The target was a SWIM-type domain-containing protein from an unclassified Richelia.

Target sequence: MQVSSALQSQVLSRYVLRDILYTLGRMNWEYKYNVHDLEYEFWTTGVWVKQAGTIISYRAIAQYWKEAAINQTEQLPVDKVRGGWLVSSIQDFTKKYFVYFNQGKGWQCECMKHRCWSNRIPNELPQLYKALNNKIFCHHVAAAYLHRE

Starting minibinder sequence: NDDDDDFDDYDEEELKQEELAMAFLEALIKNEPDLEKSDYEKFINENFSPEIQKLVYESAEKIFRIKKEYKKKKQ

The predicted pose of the binder on its target:
Amino acid sequence: MQVSSALQSQVLSRYVLRDILYTLGRMNWEYKYNVHDLEYEFWTTGVWVKQAGTIISYRAIAQYWKEAAINQTEQLPVDKVRGGWLVSSIQDFTKKYFVYFNQGKGWQCECMKHRCWSNRIPNELPQLYKALNNKIFCHHVAAAYLHRE
Amino acid sequence: NDDDDDFDDYDEEELKQEELAMAFLEALIKNEPDLEKSDYEKFINENFSPEIQKLVYESAEKIFRIKKEYKKKKQ
């Protein structure tokens, strides 16, 4: 399975891999990881991490991103508007992104992460997309979802 | 369209097959003796749907290649 290096960097970093390995109890404490030395490869079943001698499932990666998005929603301003929600940028509360739900495509957000991942992940990382239950969301979508009625 | 419970909605049988596949691949990675491909083909064919078989076979082939290269360099 081939995945572009730009998408790989957006979906996974060596720090994300280290955090996932730690959460799964798969870090070898006798083997001291320098995070910059981690080597990994996208396989059909998950991400092979050479230094850990293990495969991280796409479900574990999907769960990590789901939790990360939810954890970033705390105290984000969300305004219900006609047709959806306006969710503030975490970097600049005066900048707002429109979030809405589309019956055919699911939750949508105009932020660059959501647009990029929605356009590329289904084709380039189909097993990750399946692990995400065929839905892409950013923390703006997560915030709107948690404020839905 | 099942939009309100979509983030946690999954097929229980599919989850079980995925967990078994990951456990099998992990066992394959950790096995120190050389393993014949035929020893695992029966297991894969009997325990997974055809779609999951394809994914598991591709990853198993990579594991076999990695182990073969490691053994060759060690000699």

All structures and effects described here come from a structural model, so they are plausible predictions that no experiment has verified.

## Variant 1

The binder took the changes Asp6Arg, Phe7Leu and Ile66Met. On the target, Asp6 had made a backbone hydrogen bond to Asn133, Phe7 had rested against Lys66, Phe137 and Tyr145, and Ile66 had touched Trp43 and Trp48.

The variant ranked level with the start, which was kept. Met66 held both tryptophans, while Leu7 lost Phe137 and Arg6 sat near the target's like-charged Arg148. New backbone bonds from the binder's N-terminal loop to Lys135 and Trp107 may have compensated.

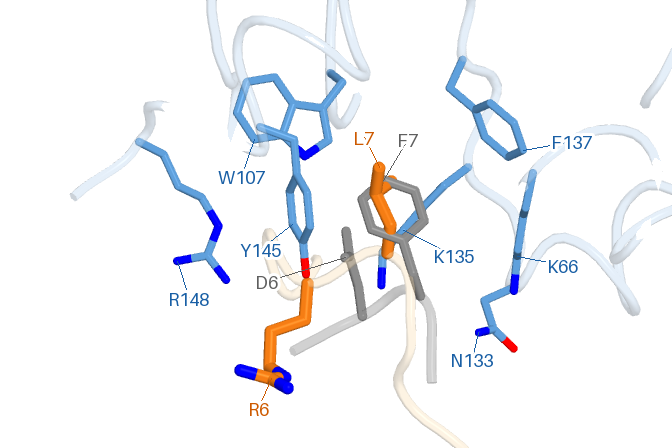
Phe7Leu and Asp6Arg near target Phe137, Tyr145 and Arg148, with old side chains gray, new ones orange and target residues blue. Only one of the repeated predictions is pictured each time, with dashes for its possible hydrogen bonds; some don't hold up in repeat predictions, and the text doesn't count them.

## Variant 2

Asp4Pro altered a loop residue that only grazed the target's Tyr145 and Arg148. Leu25Phe enlarged a helix 1 residue lying against the target's Thr45 and Ile55.

The ranking hardly moved, and neither change was kept. Pro4 reached the target's Phe101 and Trp107, and Phe25 retained the leucine's partners. Binder Ile29 and Leu55 lost contacts, however, perhaps cancelling the gains.

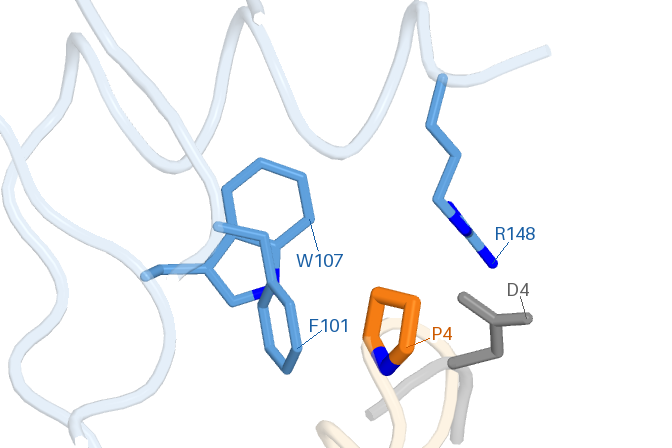
Asp4Pro beside target Phe101, Trp107 and Arg148.

## Variant 3

Next came Phe7Asn and Ile29Val. Phe7 had lain against the target's Lys66, Phe137 and Tyr145, and Ile29, in helix 1, against its Trp48 and Ile55.

This pair ranked lower than the start. Asn7 hydrogen-bonded to the target's Asn133 but gave up the ring's contacts, and Val29 touched Gly53 instead of Ile55. Both changes removed nonpolar surface, so either could have been responsible.

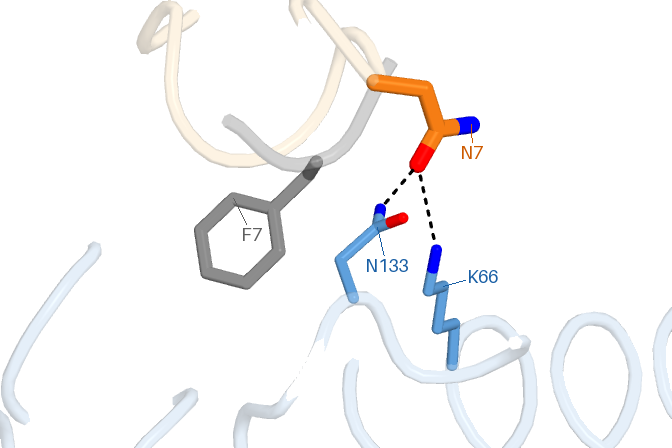
Phe7Asn near target Lys66 and Asn133, with the old binder laid onto the new pose.

## Variant 4

Leu15Phe and Ile29Gln both fell in helix 1, where Leu15 had leaned on the target's Arg59 and Ile29 on its Trp48 and Ile55.

The result ranked far lower. Phe15 still touched Arg59, but binder Glu18 no longer nestled against that arginine, and Gln29 met only the target's Gly53. Losing the tryptophan contact plausibly hurt, as might crowding by the new ring.

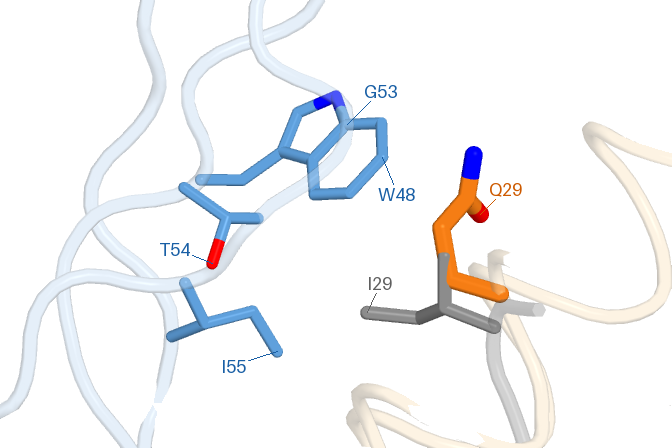
Ile29Gln among target Trp48, Gly53, Thr54 and Ile55.

## Variant 5

Asp8Val replaced a salt-bridge partner of the target's Lys66. In helix 3, Glu58Arg and Ile66Tyr replaced residues touching the target's Thr44 and its Trp43 and Trp48, respectively.

The variant ranked far below the start, and the model could not place it reliably. Valine cannot form a salt bridge, and tyrosine may have been too bulky where methionine had fitted, but the causes could not be separated.

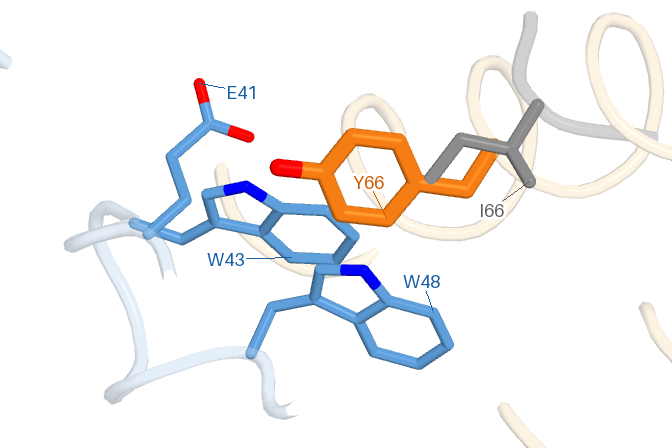
Ile66Tyr by target Trp43 and Trp48, laid onto the earlier design's pose.

## Variant 6

This variant combined Glu26Gln, Ile52Met and Leu55Lys. Glu26 had formed a salt bridge with the target's Arg26, and Ile52 had no lasting partner. Leu55 had touched the target's Thr44 and Gln127, with a backbone hydrogen bond to the threonine.

It ranked higher, and all three changes were carried forward. Gln26 lay against the target's Thr54 and hydrogen-bonded to it and to the backbone of Ile55. Met52 found no partner, and Lys55 kept only a Thr44 contact. An amide suits the polar groups of a strand, so Gln26 seemed the likeliest contributor, though it was not tested alone.

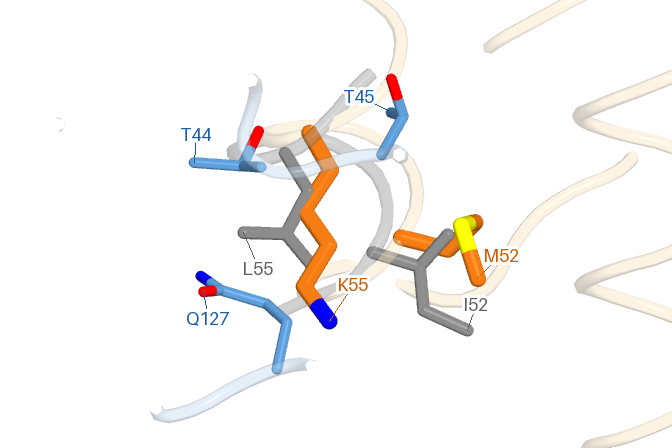
Leu55Lys and Ile52Met near target Thr44, Thr45 and Gln127.

## Variant 7

The changes were Asp11Pro, Glu14Gln, Ile29Leu and Ser59Ala. Asp11 had no regular partner. On the target, Glu14 had paired with Lys130, Ile29 had touched Trp48 and Ile55, and Ser59 had sat by Trp43 while hydrogen-bonding to Thr45.

Against the best design so far, this ranked much lower and gave no trustworthy complex. Removing both a charge pair and a hydrogen-bonding hydroxyl may have been too costly.

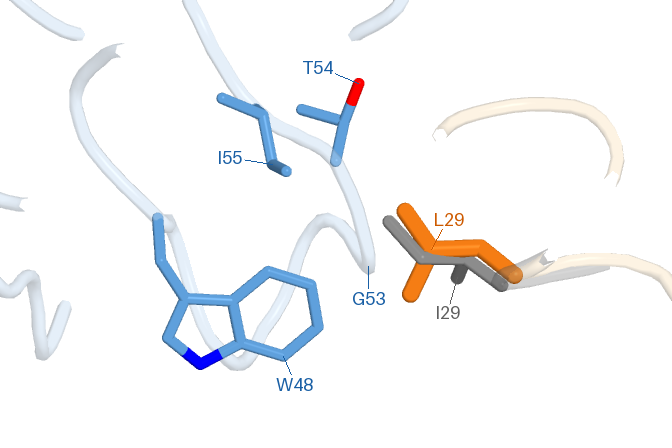
Ile29Leu near target Trp48 and Ile55, laid onto the earlier design's pose.

## Variant 8

Leu25Phe returned, now with Ile63Val in helix 3. Leu25 had contacted the target's Thr45 and Ile55, and Ile63 its Trp43.

The pair ranked far lower, with its placement uncertain. Because Phe25 had been tolerated in variant 2, suspicion fell on the shorter Val63, though the background and accompanying change also differed.

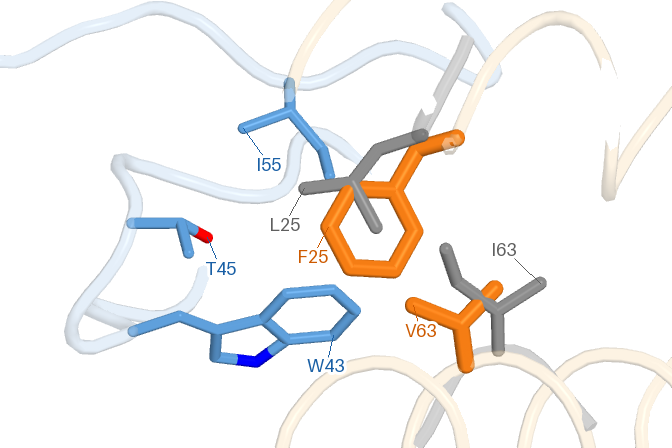
Leu25Phe and Ile63Val by target Trp43, Thr45 and Ile55, laid onto the earlier design's pose.

## Variant 9

Asp6Glu, Leu15Phe and Glu18Ser came together. Asp6 had made a backbone bond to the target's Asn133, while Leu15 touched its Arg59 and Glu18 formed a salt bridge with that arginine.

The design dropped far down the ranking and lacked a dependable pose. Serine could not replace the charge pair, and Phe15 had now appeared in two poor variants, suggesting that the fit around Arg59 mattered.

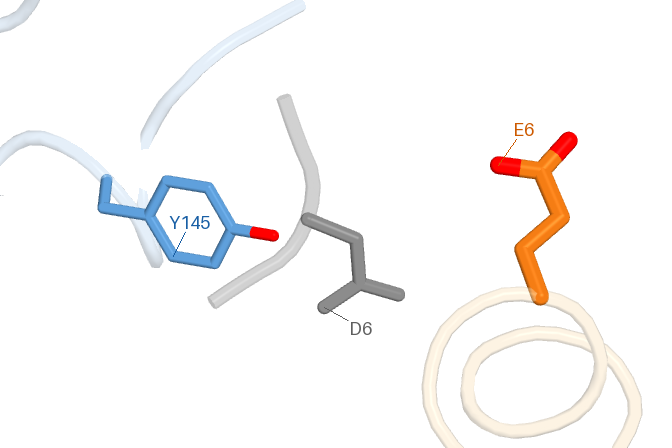
Asp6Glu near target Tyr145, laid onto the earlier design's pose.

## Variant 10

Here the binder received Phe7Leu, Asp9Glu and Glu14Ser. On the target, Phe7 had met Lys135, Phe137 and Tyr145, Asp9 had brushed Asn133, and Glu14 had paired with Lys130.

These changes ranked much lower, leaving the docking unresolved. Leu7 had been tolerated in variant 1, so losing the lysine's partner, alone or with the loop changes, was a plausible cause.

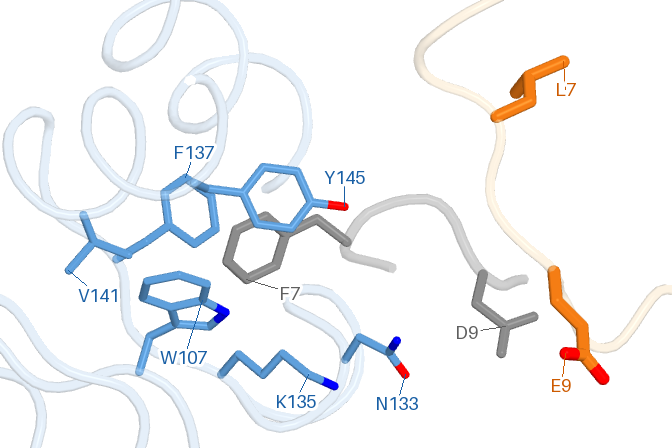
Phe7Leu and Asp9Glu near target Asn133, Phe137 and Tyr145, laid onto the earlier design's pose.

## Variant 11

Asp4Trp enlarged a residue that just reached the target's Phe101, and Ile29Ser shrank one that touched its Trp48 and Ile55.

The ranking was essentially unchanged, so neither was adopted. Trp4 spread over the target's Phe137, Val141, Ala142 and Tyr145, while binder Phe7 lost Tyr145. Ser29 stayed against the target's Trp48 and hydrogen-bonded to the Gly53 backbone. Position 29 could evidently be polar, at least alongside this extra loop contact.

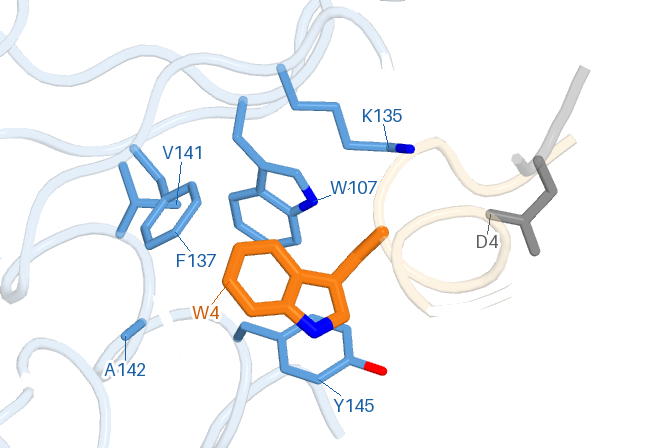
Asp4Trp against target Phe137, Val141, Ala142 and Tyr145, with the old binder laid onto the new pose.

## Variant 12

This set comprised Asp4Glu, Tyr10Thr, Glu18Asp and Gln26Asp. On the target, Asp4 had grazed Phe101, Tyr10 and Glu18 had engaged Arg59, and Gln26 had bonded to Thr54 and Ile55.

It ranked about even with the best design so far and was set aside. Glu4 and Thr10 made little contact, but Asp18 preserved the salt bridge to the target's Arg59 and Asp26 formed one with its Arg26. Together with a new pairing of binder Asp9 with target Lys135, these may have offset the lost hydrogen bonds.

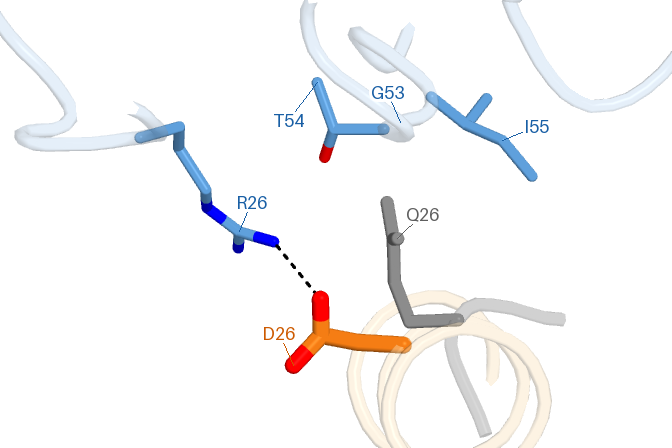
Gln26Asp near target Arg26, Thr54 and Ile55.

## Variant 13

Glu14Phe, Leu15Glu and Glu51Arg redistributed charge. Glu14 had formed a salt bridge with the target's Lys130, which Glu51 also skimmed, and Leu15 had touched its Arg59.

The combination ranked lower. Phe14 lay against the lysine, Glu15 touched the arginine without forming a salt bridge, and Arg51 had no stable contact. Leaving Lys130 without a polar partner may have contributed.

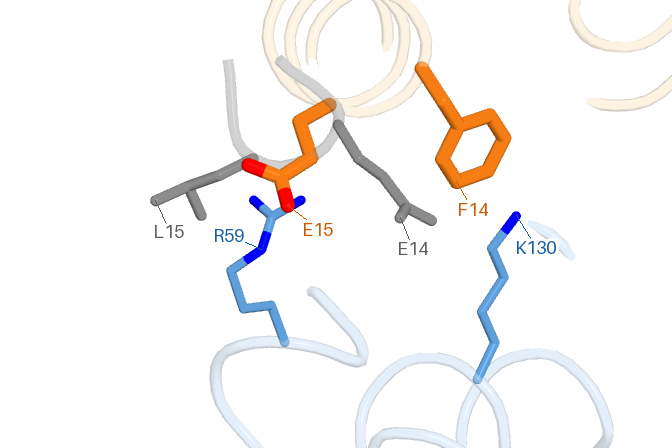
Leu15Glu and Glu14Phe beside target Arg59 and Lys130.

## Variant 14

The next changes were Glu18Tyr, Leu25Trp and Glu51Leu. On the target, Glu18 had paired with Arg59, Leu25 had met Thr45 and Ile55, and Glu51 had only brushed Lys130.

This ranked far lower, and no credible arrangement emerged. As in variant 9, position 18 had lost its acid, and the large rings may also have crowded the interface.

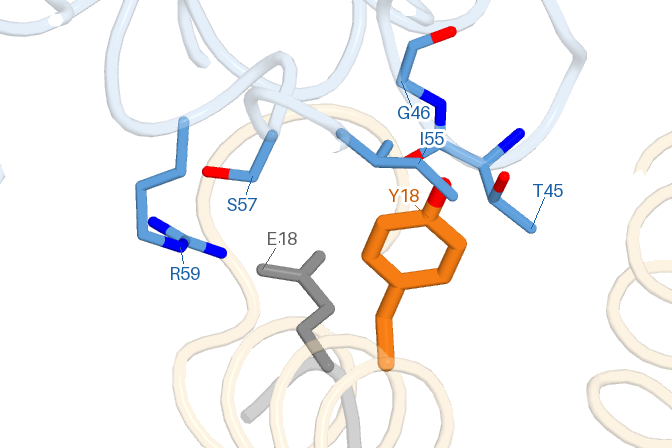
Glu18Tyr near target Ser57 and Arg59, laid onto the earlier design's pose.

## Variant 15

Asp4Ser and Tyr10Phe altered loop residues that grazed the target's Phe101 and touched its Arg59, respectively. Met22His and Leu25Phe altered helix 1 residues covering the target's Thr45 and Ile55, with Met22 also reaching Ser57.

The variant ranked much lower and could not be docked with confidence. A rigid, polar histidine may have fitted poorly in place of flexible methionine, especially beside an enlarged residue 25.

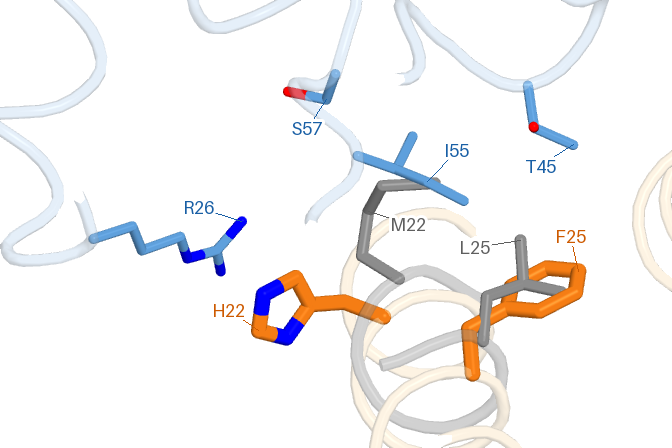
Met22His and Leu25Phe by target Thr45, Ile55 and Ser57, laid onto the earlier design's pose.

## Variant 16

Asp9Asn, Tyr10Ser, Glu14Gln and Gln26Asn were applied together. On the target, the old residues had respectively brushed Asn133, touched Arg59, paired with Lys130, and bonded to Thr54 and Ile55.

Again the ranking was far lower and the pose doubtful. Gln14 lacked the charge to pair with the lysine. Asn26 may have been too short for glutamine's bonds, without the charge that let aspartate form a salt bridge.

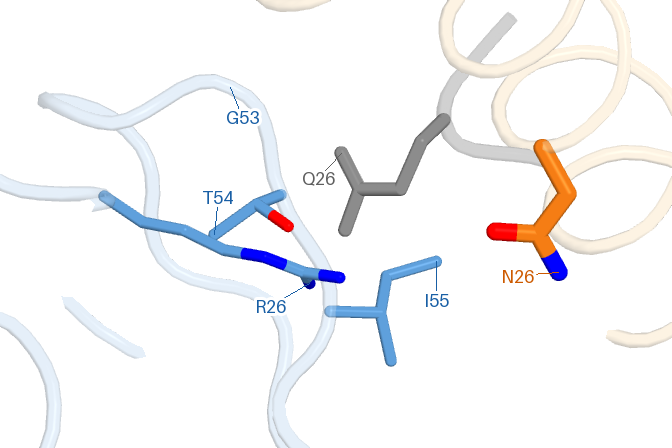
Gln26Asn near target Arg26, Thr54 and Ile55.

## Variant 17

Asp5Tyr and Tyr10Phe changed the loop, while Lys55Leu and Ser59Asp changed helix 3. On the target, Asp5 had skimmed Lys135 and Tyr145, Tyr10 had touched Arg59, Lys55 had met Thr44, and Ser59 had sat by Trp43 and bonded to Thr45.

The set ranked higher and became the best design so far. Tyr5 settled against the target's Trp107, Phe137, Val141 and Tyr145, though Phe10 had no steady partner. The restored Leu55 regained its original contacts. Asp59 hydrogen-bonded to both the side chains and backbone of the target's Thr44 and Thr45, whose hydroxyl and NH groups suit a carboxylate. That network and the aromatic packing probably helped, but neither was isolated.

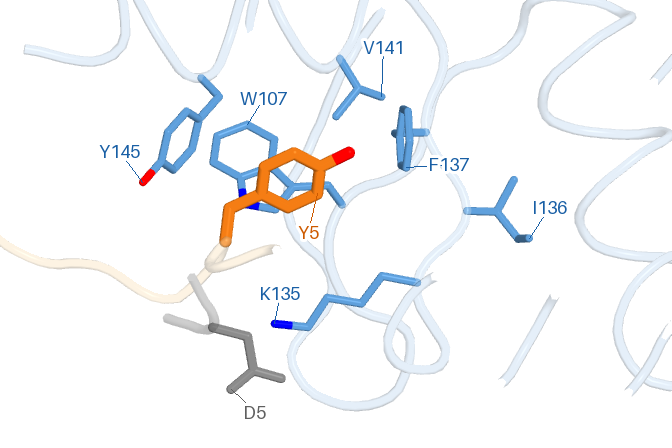
Asp5Tyr against target Trp107, Phe137, Val141 and Tyr145.

## Variant 18

Glu14Tyr came with Arg65Lys. By now Glu14 made only glancing contact with the target's Lys130, and Arg65 had no consistent partner.

This design ranked higher still, and both changes were kept. Tyr14 lay against the target's Arg59 and Lys130 and hydrogen-bonded to the Ala131 backbone, while Lys65 remained unengaged. Tyrosine was the likelier contributor, since its ring can cover long basic side chains and it adds a hydroxyl that Phe14 had lacked. With the salt bridge already gone, there was probably little to lose.

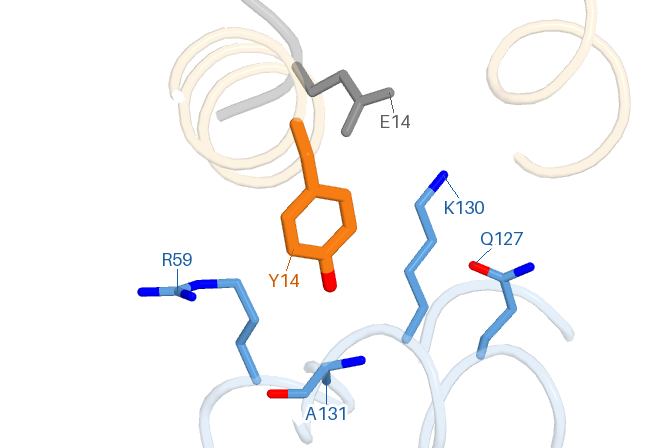
Glu14Tyr among target Arg59, Lys130 and Ala131.

## Variant 19

Asp4Phe and Lys74Leu replaced residues near opposite ends of the binder, neither in steady contact with the target.

The ranking stayed about the same, and the changes were dropped. Phe4 reached the target's Lys66, Ile70, Ala142 and Tyr145, but binder Tyr5 lost Phe101, and Leu74 found no partner. As with Pro4 and Trp4, added contact here brought no net gain.

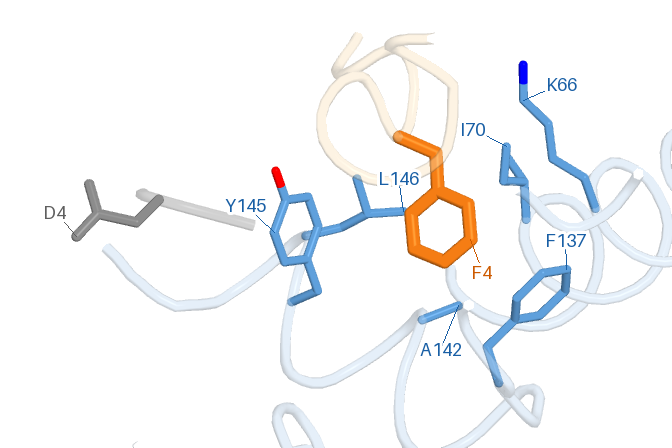
Asp4Phe near target Lys66, Ile70, Ala142 and Tyr145, with the old binder laid onto the new pose.

## The resulting design

Variant 18 was the best overall, ranking far higher than the start with a confidently predicted interface. It carried Asp5Tyr, Tyr10Phe, Glu14Tyr, Glu26Gln, Ile52Met, Ser59Asp and Arg65Lys.

Final sequence: NDDDYDFDDFDEEYLKQEELAMAFLQALIKNEPDLEKSDYEKFINENFSPEMQKLVYEDAEKIFKIKKEYKKKKQ

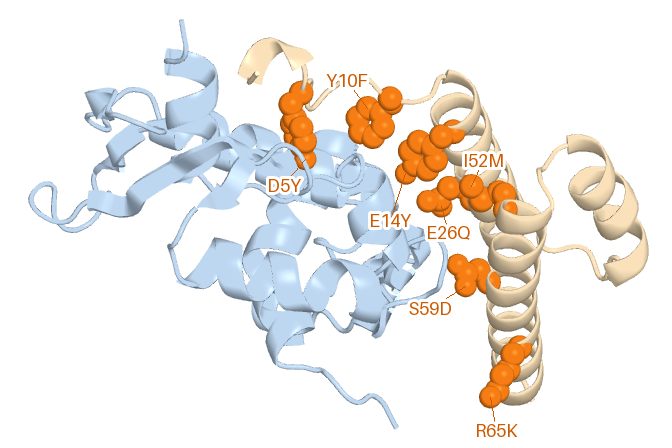
The final complex, with the target pale blue, the binder pale orange and side chains that differ from the start as orange spheres.

## What the target wants

In the binder's loop, the predictions favored aromatics at positions 5 and 7, against the target surface around Trp107, Phe137 and Tyr145, and an acid at 8 for the target's Lys66.

In helix 1, they favored Tyr14, Leu15 and an acid at 18 around the target's Arg59. Met22, Leu25 and Ile29 covered the target's Thr45, Trp48 and Ile55, while Gln26 hydrogen-bonded to the strand, with aspartate a tolerated alternative.

In helix 3, they favored Leu55 and Asp59 at the target's Thr44 and Thr45, and isoleucines at 63 and 66 against its tryptophans.

Because every variant combined changes, the cautions remained inferences. The predictions argued against removing the acid at 18, placing phenylalanine at 15, serine or glutamine at 14, or asparagine at 7, and putting rings at 22 or 66. Enlarging residue 25 was tolerated only once, and extra contacts at position 4 never raised the ranking.